# A nanobody against a fungal acyl-CoA-binding protein

The target was an acyl-CoA-binding protein from Dothideomycetes, a member of a family of small helical proteins that carry fatty acyl-CoA esters. The site comprised helical residues V12, K13, N21, L24, L25, L27, Y28, Y31, K32, K51, K55 and Y76, with loop residues S17, Q18, P19, E37, D43, D49 and K90. All structures and binding outcomes described here were computed, and none came from an experiment.

Target sequence: MTTSFQKAATDVKNLNSQPSNDELLELYGLYKIANGENIENADKPGMFDLKGKAKYNQWQKFVSEGVTKADAEKKYVELVGSLKQKYGFKG

Starting nanobody (VHH) sequence: QVQLVESGGGLVQAEGSLRLSCLVSGDTDEDDDIGWYRQAPGKQREFVARIRLEIYTEYADSVRGRFTISKDNSKKTLYLQMGSLQPEDTAVYYCRLDKDGDYWGQGTQVTVSS

Structure prediction before any mutation:
């Protein structure tokens, strides 16, 4: 886990406006991989848990695309950078 | 079953500080949306702060800059650090978890005297 990734994870909490649900899901999927979490160990969401399904599906999508831990860290930093530009940043 | 138990409320002077805790137990995920709401006498329950997807934090405008939400996953505890408290912050504060339904704690009373 790099210093740039750690800073991005802190910075995203200080955006002036809330990112869209899709942007949050993208951040979520990258975050899980960057932290080295293994989707095979995750509890699968229940049939009617639409929020859980969206989270799991986004994470699974990146895993299936072969996104590595290093790639996820880089993509997370880049995404947070673009969100800071789009939504403004307090710090 | 999911249970949320708030603690840390009490009587405090204006400009004072309190830290509220919410102990989470049961079948929950660390990335479930979790936060704080409050209800003053005769008013509707209102949003205070929440953590979404372990990533994004959101605050009501009335508390931004004075309150800080955080959590410690190893202790399964959500926190609300409240600073610069004012009489209008007097309310029952509730912890809420948003999973496959809404789960609420019993509330903890915060009273800010002038």
């Amino acid at each position: 886990m790099t210093t740039s990734f750690q800073k991005a994870a802190t910075d995203v909490k200080n955006l002036n406006s809330q990112p869209s649900n899709d942007e949050l899901l993208e951040l979520y999927g990258l975050y899980k991989i960057a932290n080295g979490e293994n989707i095979e160990n995750a509890d699968k969401p229940g049939m009617f848990d639409l929020k859980g399904k969206a989270k799991y599906n986004q994470w699974q999508k990146f895993v299936s695309e072969g996104v590595t831990k290093a790639d996820a860290e880089k993509k997370y930093v880049e995404l947070v950078g673009s969100l800071k530009q789009k939504y403004g940043f307090k710090g | 079953q999911v249970q949320l138990v708030e603690s840390g409320g009490g009587l405090v002077q204006a400009e004072g500080s309190l830290r509220l805790s919410c102990l989470v137990s049961g079948d929950t995920d660390e990335d479930d949306d979790i936060g704080w709401y409050r209800q003053a006498p005769g008013k509707q329950r209102e949003f205070v702060a929440r953590i979404r997807l372990e990533i994004y934090t959101e605050y009501a405008d009335s508390v931004r800059g004075r309150f800080t939400i955080s959590k410690d996953n190893s202790k399964k505890t959500l926190y609300l650090q409240m600073g610069s408290l004012q009489p209008e912050d007097t309310a029952v504060y509730y912890c809420r978890l948003d999973k496959d339904g809404d789960y609420w704690g019993q509330g903890t009373q915060v009273t800010v005297s002038s």

Residues were numbered sequentially along each chain, not by an antibody scheme. Each mutant carried one edit to the binder and was compared with the working design, the best one up to that point.

## The three binding loops

The first edit, D31->G in CDR1, was predicted to weaken binding. Neither the starting design nor the mutant could be placed reliably on the target, so there were no contacts to explain the difference. The starting sequence remained the working design.

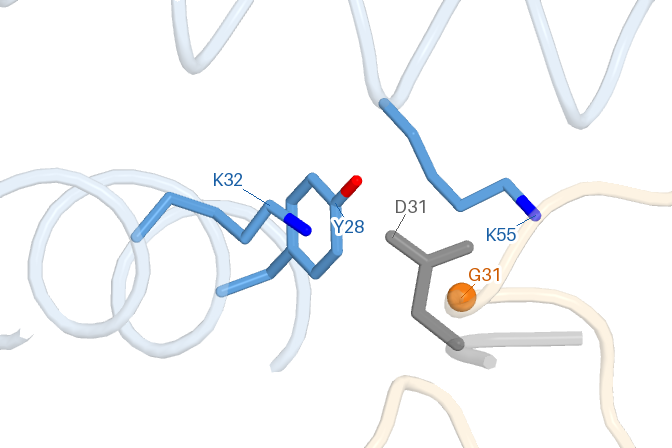
The D31->G edit near target Y28, K32 and K55, with the old side chain in gray, the new one in orange and target residues in blue. Only one of the repeated predictions is pictured each time, with dashes for its possible hydrogen bonds; only those that persist from model to model count as bonds in the text.

I55->V in CDR2 gave a better predicted binder and became the working design. The complex now had a credible arrangement, with V55 resting against target L27 and Y31. Valine keeps the branched, hydrophobic character of isoleucine with one carbon fewer, so this patch may have had room only for the smaller side chain.

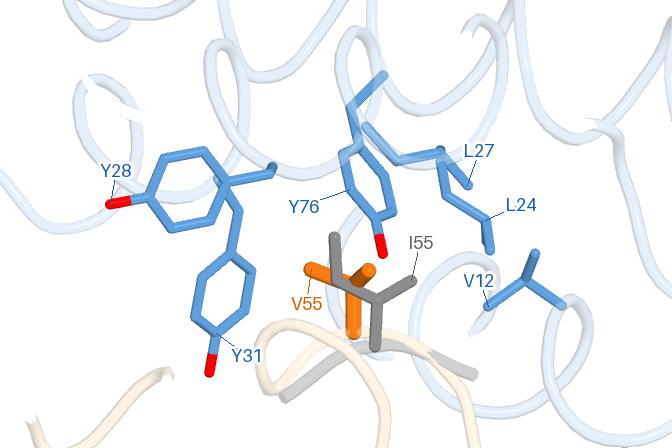
The I55->V edit among target V12, L24, L27, Y28, Y31 and Y76.

With E54->D, also in CDR2, predicted binding fell sharply, and the edit was discarded. Binder E54 had lain near target E37, a potentially repulsive pairing, but shortening it left the complex without a dependable orientation. That one unfavorable contact did not account for the apparent value of glutamate.

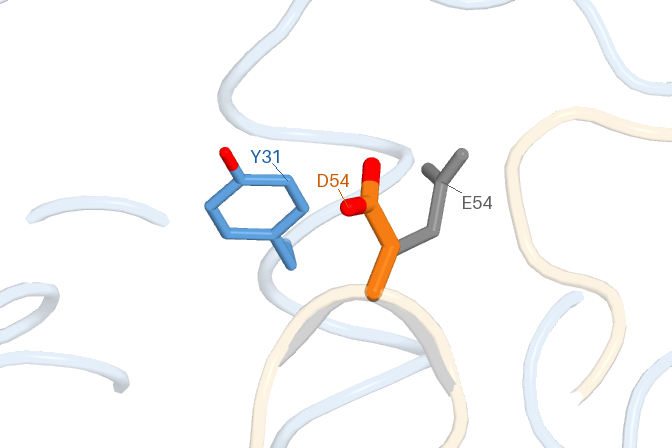
The E54->D edit beside target Y31.

The CDR2 mutant Y56->F was predicted to bind more weakly and was not kept. Binder Y56 had nestled among target V12, K13, Q18, P19 and L24, whereas the mutant had no well-defined binding mode. Only a hydroxyl was removed, which suggested that it suited this partly polar pocket, although no hydrogen bond from it was identified.

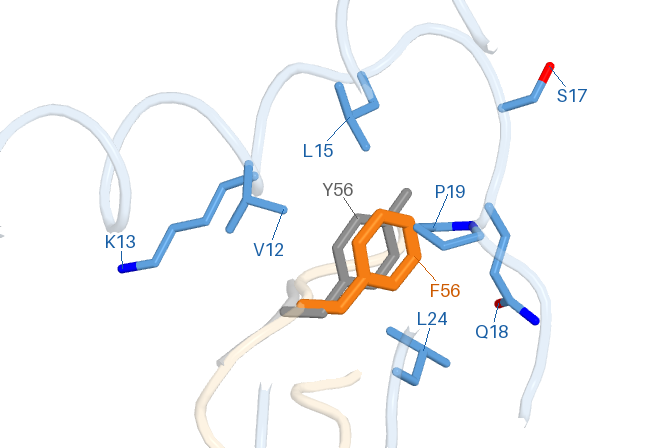
The Y56->F edit among target V12, K13, Q18, P19 and L24.

In CDR3, K99->W was expected to hurt and was set aside. Binder K99 had only grazed target D49 and K51, yet with tryptophan the placement of the nanobody became uncertain. A large aromatic ring may have been hard to accommodate on this charged edge of the site.

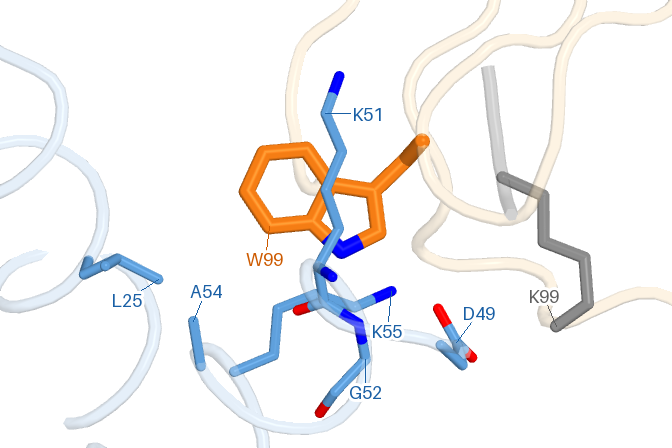
The K99->W mutant laid onto the earlier design's pose, near target D49, K51 and K55.

## CDR1 and target K55

D31->G, tried again with V55 present, was predicted to bind much more tightly and was carried forward. Binder D31 had hydrogen-bonded to target Y28, packed against Y28 and K55, and formed salt bridges with K32 and K55. Glycine gave these up for a backbone hydrogen bond to K55. Meanwhile binder D29 gained a salt bridge to K55 and binder R52 a hydrogen bond to target Q18, although binder E30 came close to the like-charged target E37.

Removing the side chain plausibly let the loop settle into a position that served its neighbors better. The same edit had been unfavorable in the starting design, so its value depended on the rest of the binder.

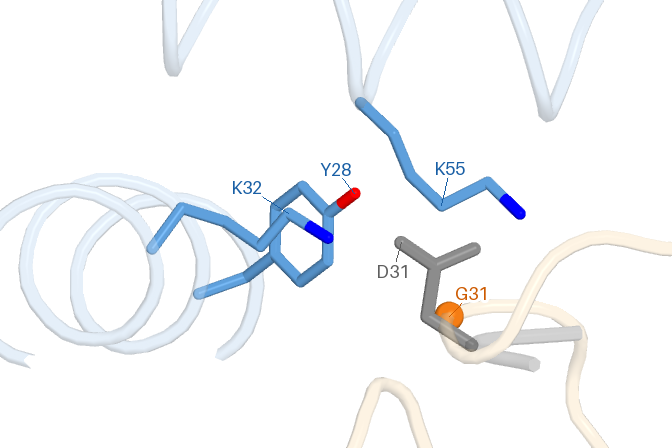
The D31->G edit facing target Y28, K32 and K55.

D29->L in CDR1 produced a far poorer predicted binder and was rejected. The salt bridge from binder D29 to target K55 disappeared, and leucine found no lasting contact in its place. Binder E54 gained packing against target Y28, while binder D98 lost its packing against target K51. A hydrocarbon side chain was probably a poor substitute for a carboxylate facing a lysine.

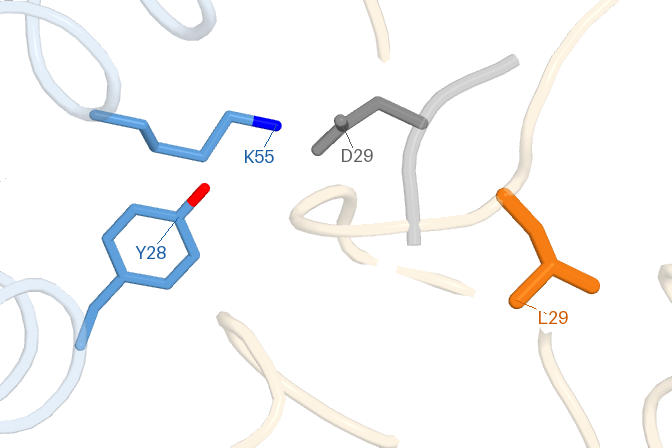
The D29->L edit near target Y28 and K55.

## The flanks of CDR2 and the CDR3 loop

Predicted binding weakened with R52->I in CDR2, which was dropped. Binder R52 had donated hydrogen bonds to target Q18 and N21 while lying against L24. Isoleucine, shorter and without a side-chain donor, merely brushed Q18 and L24, and binder D100 came near the similarly charged target D49. The position seemed to need both reach and polarity.

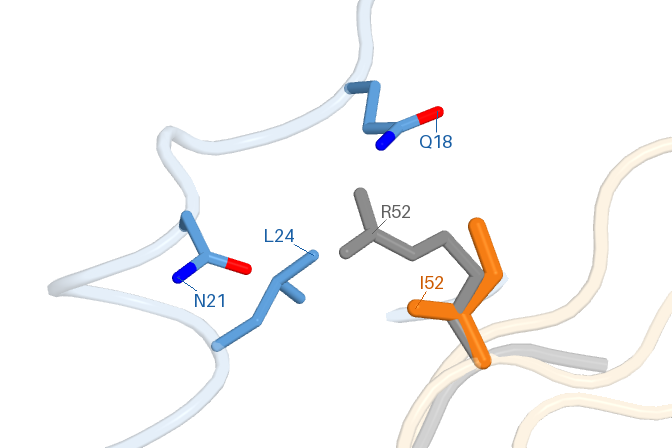
The R52->I edit beside target Q18, N21 and L24.

The CDR3 edit D102->P left predicted binding essentially unchanged and was not adopted. Neither residue made sustained contact with the target. Elsewhere, binder D32 approached the acidic target D49, and packing was lost between binder T57 and target K13 and between binder D98 and target K51, with no evident net cost.

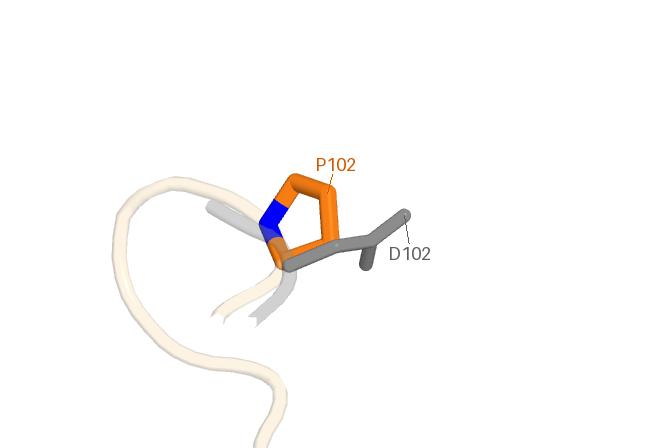
The D102->P edit, with no target residue close enough to be drawn.

R52->V was expected to hurt considerably, so arginine stayed. Valine could not make the hydrogen bonds to target Q18 and N21 and retained only a faint contact with L24. Binder Y56 also came away from target V12, and binder D98 stopped packing against target K51, suggesting that R52 helped to seat more than its own part of the interface.

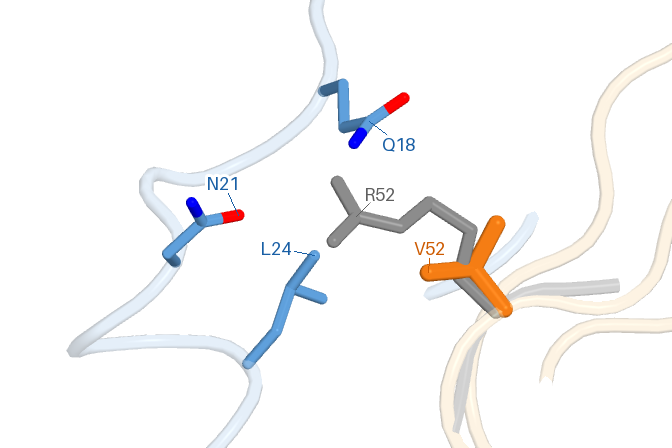
The R52->V edit beside target Q18, N21 and L24.

The CDR3 mutant D100->L was predicted to bind far more weakly and was abandoned. Binder D100 had packed against target D49, and with leucine no trustworthy complex was obtained. Removing an acid from beside another acid might have seemed helpful, and the contacts did not explain the loss. Aspartate may have supported the shape of the loop.

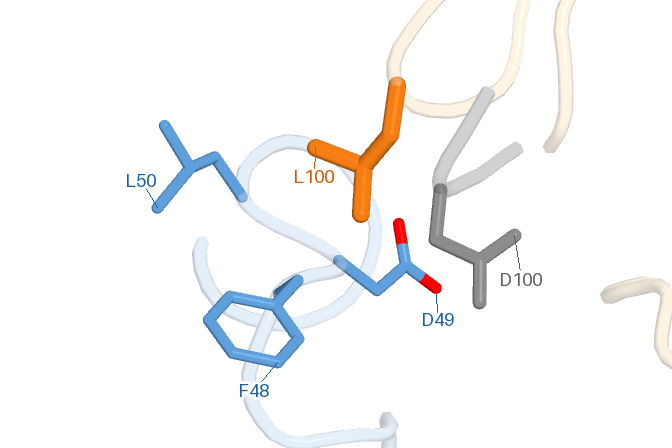
The D100->L edit near target F48, D49 and L50.

## CDR2 beside target K13 and Q18

T57->D in CDR2 was expected to help, and this mutant became the working design. Threonine had simply packed against target K13; aspartate kept that packing and added a salt bridge. Next to it, binder E58 began to pack against and hydrogen-bond with target Q18. These gains apparently outweighed changes at target D49, which lost a salt bridge to binder K99 and came close to the negative charge of binder D100.

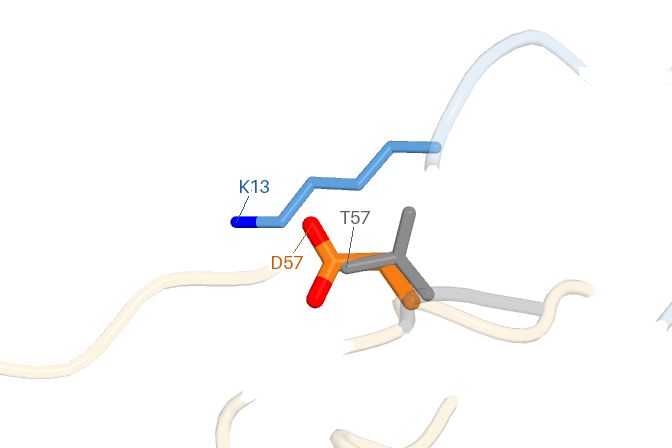
The T57->D edit beside target K13.

R52->L made a much poorer predicted binder and was not retained. Like isoleucine, leucine only skimmed target Q18 and L24 and lost the hydrogen bonds to Q18 and N21. Binder E58 let go of Q18, and binder D98 no longer packed against target K51. A new salt bridge from binder D33 to K51, and packing of binder E54 against target Y28 and K32, did not compensate. Every aliphatic replacement pointed to the importance of arginine's polar tip.

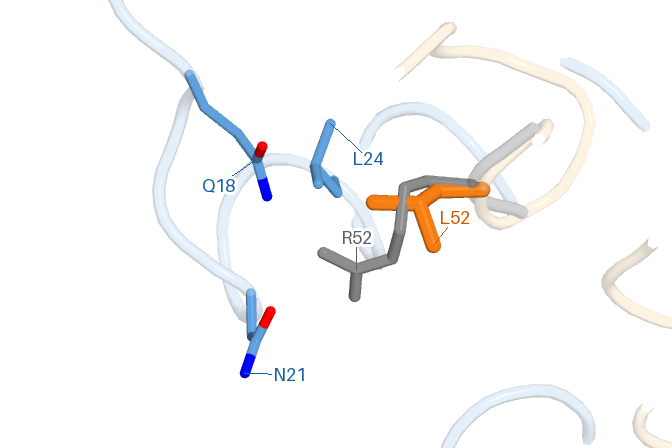
The R52->L edit beside target Q18, N21 and L24.

## The surface around target K32, K55 and K13

E30->D in CDR1 was expected to make little difference, and the working design stood. Binder E30 had formed a salt bridge with target K32 while lying near the acidic target E37. The shorter aspartate hardly reached K32 but also escaped E37, so the lost attraction and the relieved repulsion may have cancelled.

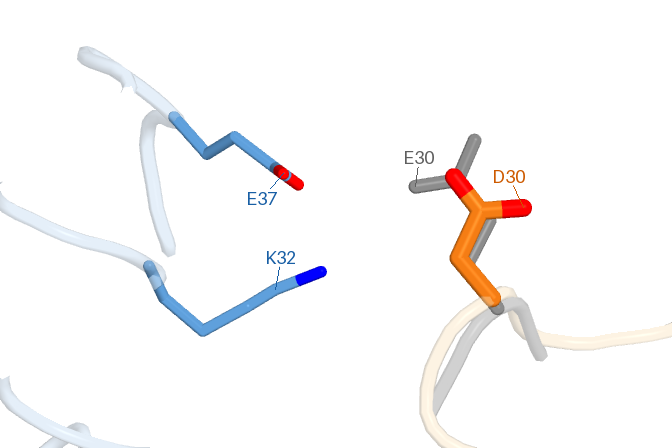
The E30->D edit near target K32 and E37.

E54->D, repeated in this later background, was again predicted to bind more weakly and was discarded. Binder E54 had packed against target Y31 and formed a salt bridge with K32, despite the nearby E37. Aspartate kept only a slight contact with Y31, and binder E30 lost its own salt bridge to K32. Glutamate's extra methylene probably allowed it to lie along the ring and still reach the lysine.

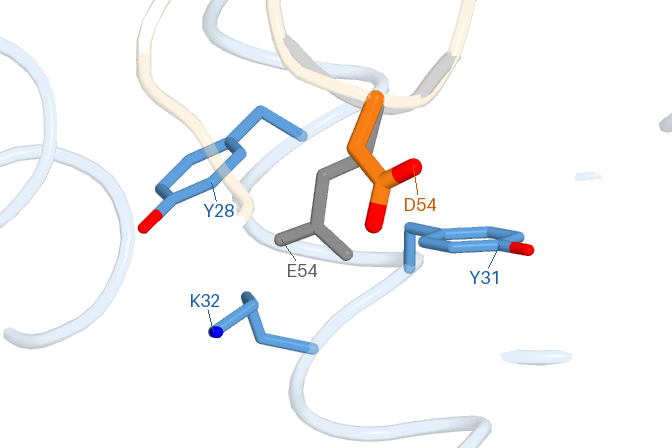
The E54->D edit near target Y28, Y31 and K32.

The reversion G31->D was a poorer predicted binder, and glycine was kept. Aspartate recovered its hydrogen bond and packing with target Y28 and its salt bridges to K32 and K55. However, binder D29 and E30 lost their salt bridges to K55 and K32 respectively, and binder R52 lost its hydrogen bond to target Q18. D31 appeared to compete with its neighbors for the same lysines, so its own contacts overstated its worth.

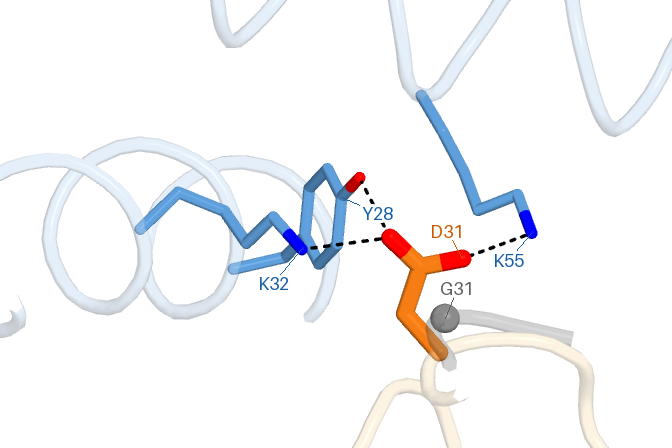
The G31->D edit facing target Y28, K32 and K55.

With D57->Y, binding was predicted to be much weaker, and the edit was rejected. Tyrosine still packed against target K13 but could not form the salt bridge. Binder Y56 lost its packing against target V12 and K13, and binder E58 its hydrogen bond to target Q18, although binder K99 paired again with target D49. The bulky ring probably disturbed its neighbors as well as removing a useful charge.

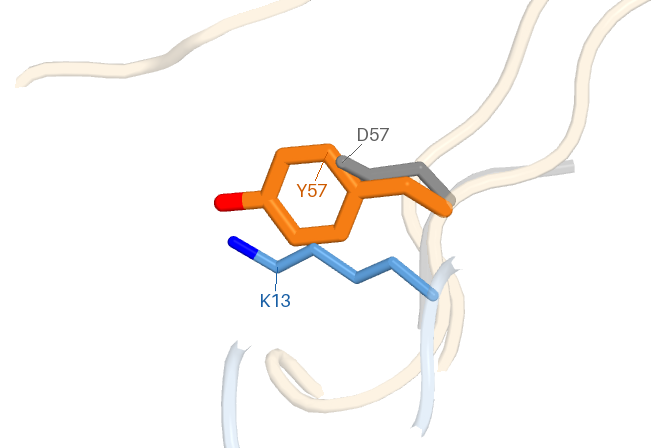
The D57->Y edit beside target K13.

D29->P was expected to hurt badly and was not taken up. As with leucine, the salt bridge to target K55 vanished and no persistent contact replaced it. Proline may also have constrained the CDR1 backbone, but the lost charge was the simplest explanation common to both mutants.

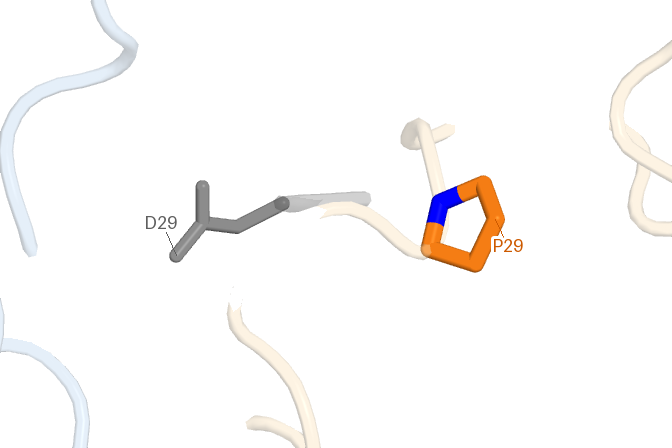
The D29->P edit, with the old binder laid onto the new pose and no target residue close enough to be drawn.

## The interface as a whole

The best design carried D31->G/I55->V/T57->D. It was predicted to bind much more tightly than the starting nanobody, and its modelled interface was well defined.

Final sequence: QVQLVESGGGLVQAEGSLRLSCLVSGDTDEGDDIGWYRQAPGKQREFVARIRLEVYDEYADSVRGRFTISKDNSKKTLYLQMGSLQPEDTAVYYCRLDKDGDYWGQGTQVTVSS

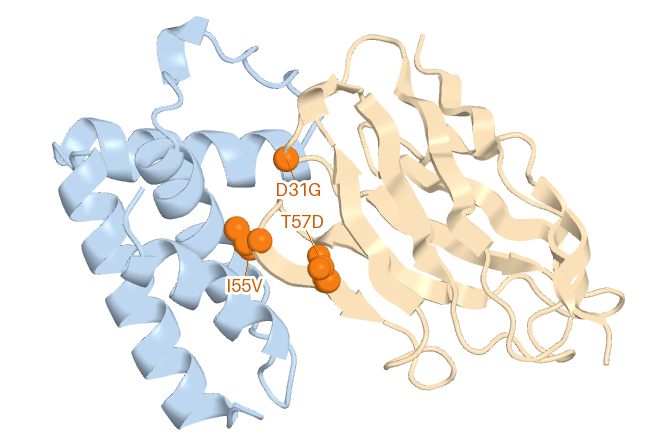
The final complex, with the target in pale blue, the binder in pale orange and the side chains that differ from the start as orange spheres.

The predictions favored a hydrophobic CDR2 center bordered by polar and acidic residues. A compact valine at binder position 55 suited target L27 and Y31, and tyrosine at 56 suited the pocket between target V12 and L24. Binder L53 packed against target L24, L25, Y28 and K55 but was never varied. Position 52 called for arginine, long enough to cross target L24 and hydrogen-bond with Q18 and N21.

Around this center, the predictions favored acids matched in length to the target's lysines: binder D29 for K55, E54 for K32 and D57 for K13. Binder D32 and D98 also paired with target K55 and K51, and binder E58 engaged target Q18, though none was tested directly. With V55 in place, position 31 was best left as glycine, whereas E30->D and D102->P were tolerated.

The changes to avoid, on these predictions, were aliphatic residues at binder position 52, loss of the acid at 29 or 57, a shorter acid at 54, removal of the hydroxyl at 56, and large hydrophobic residues at 99 or 100. Neither an added salt bridge nor a removed like-charge pairing guaranteed a better predicted binder, and each edit had to be judged together with its effect on the neighboring residues.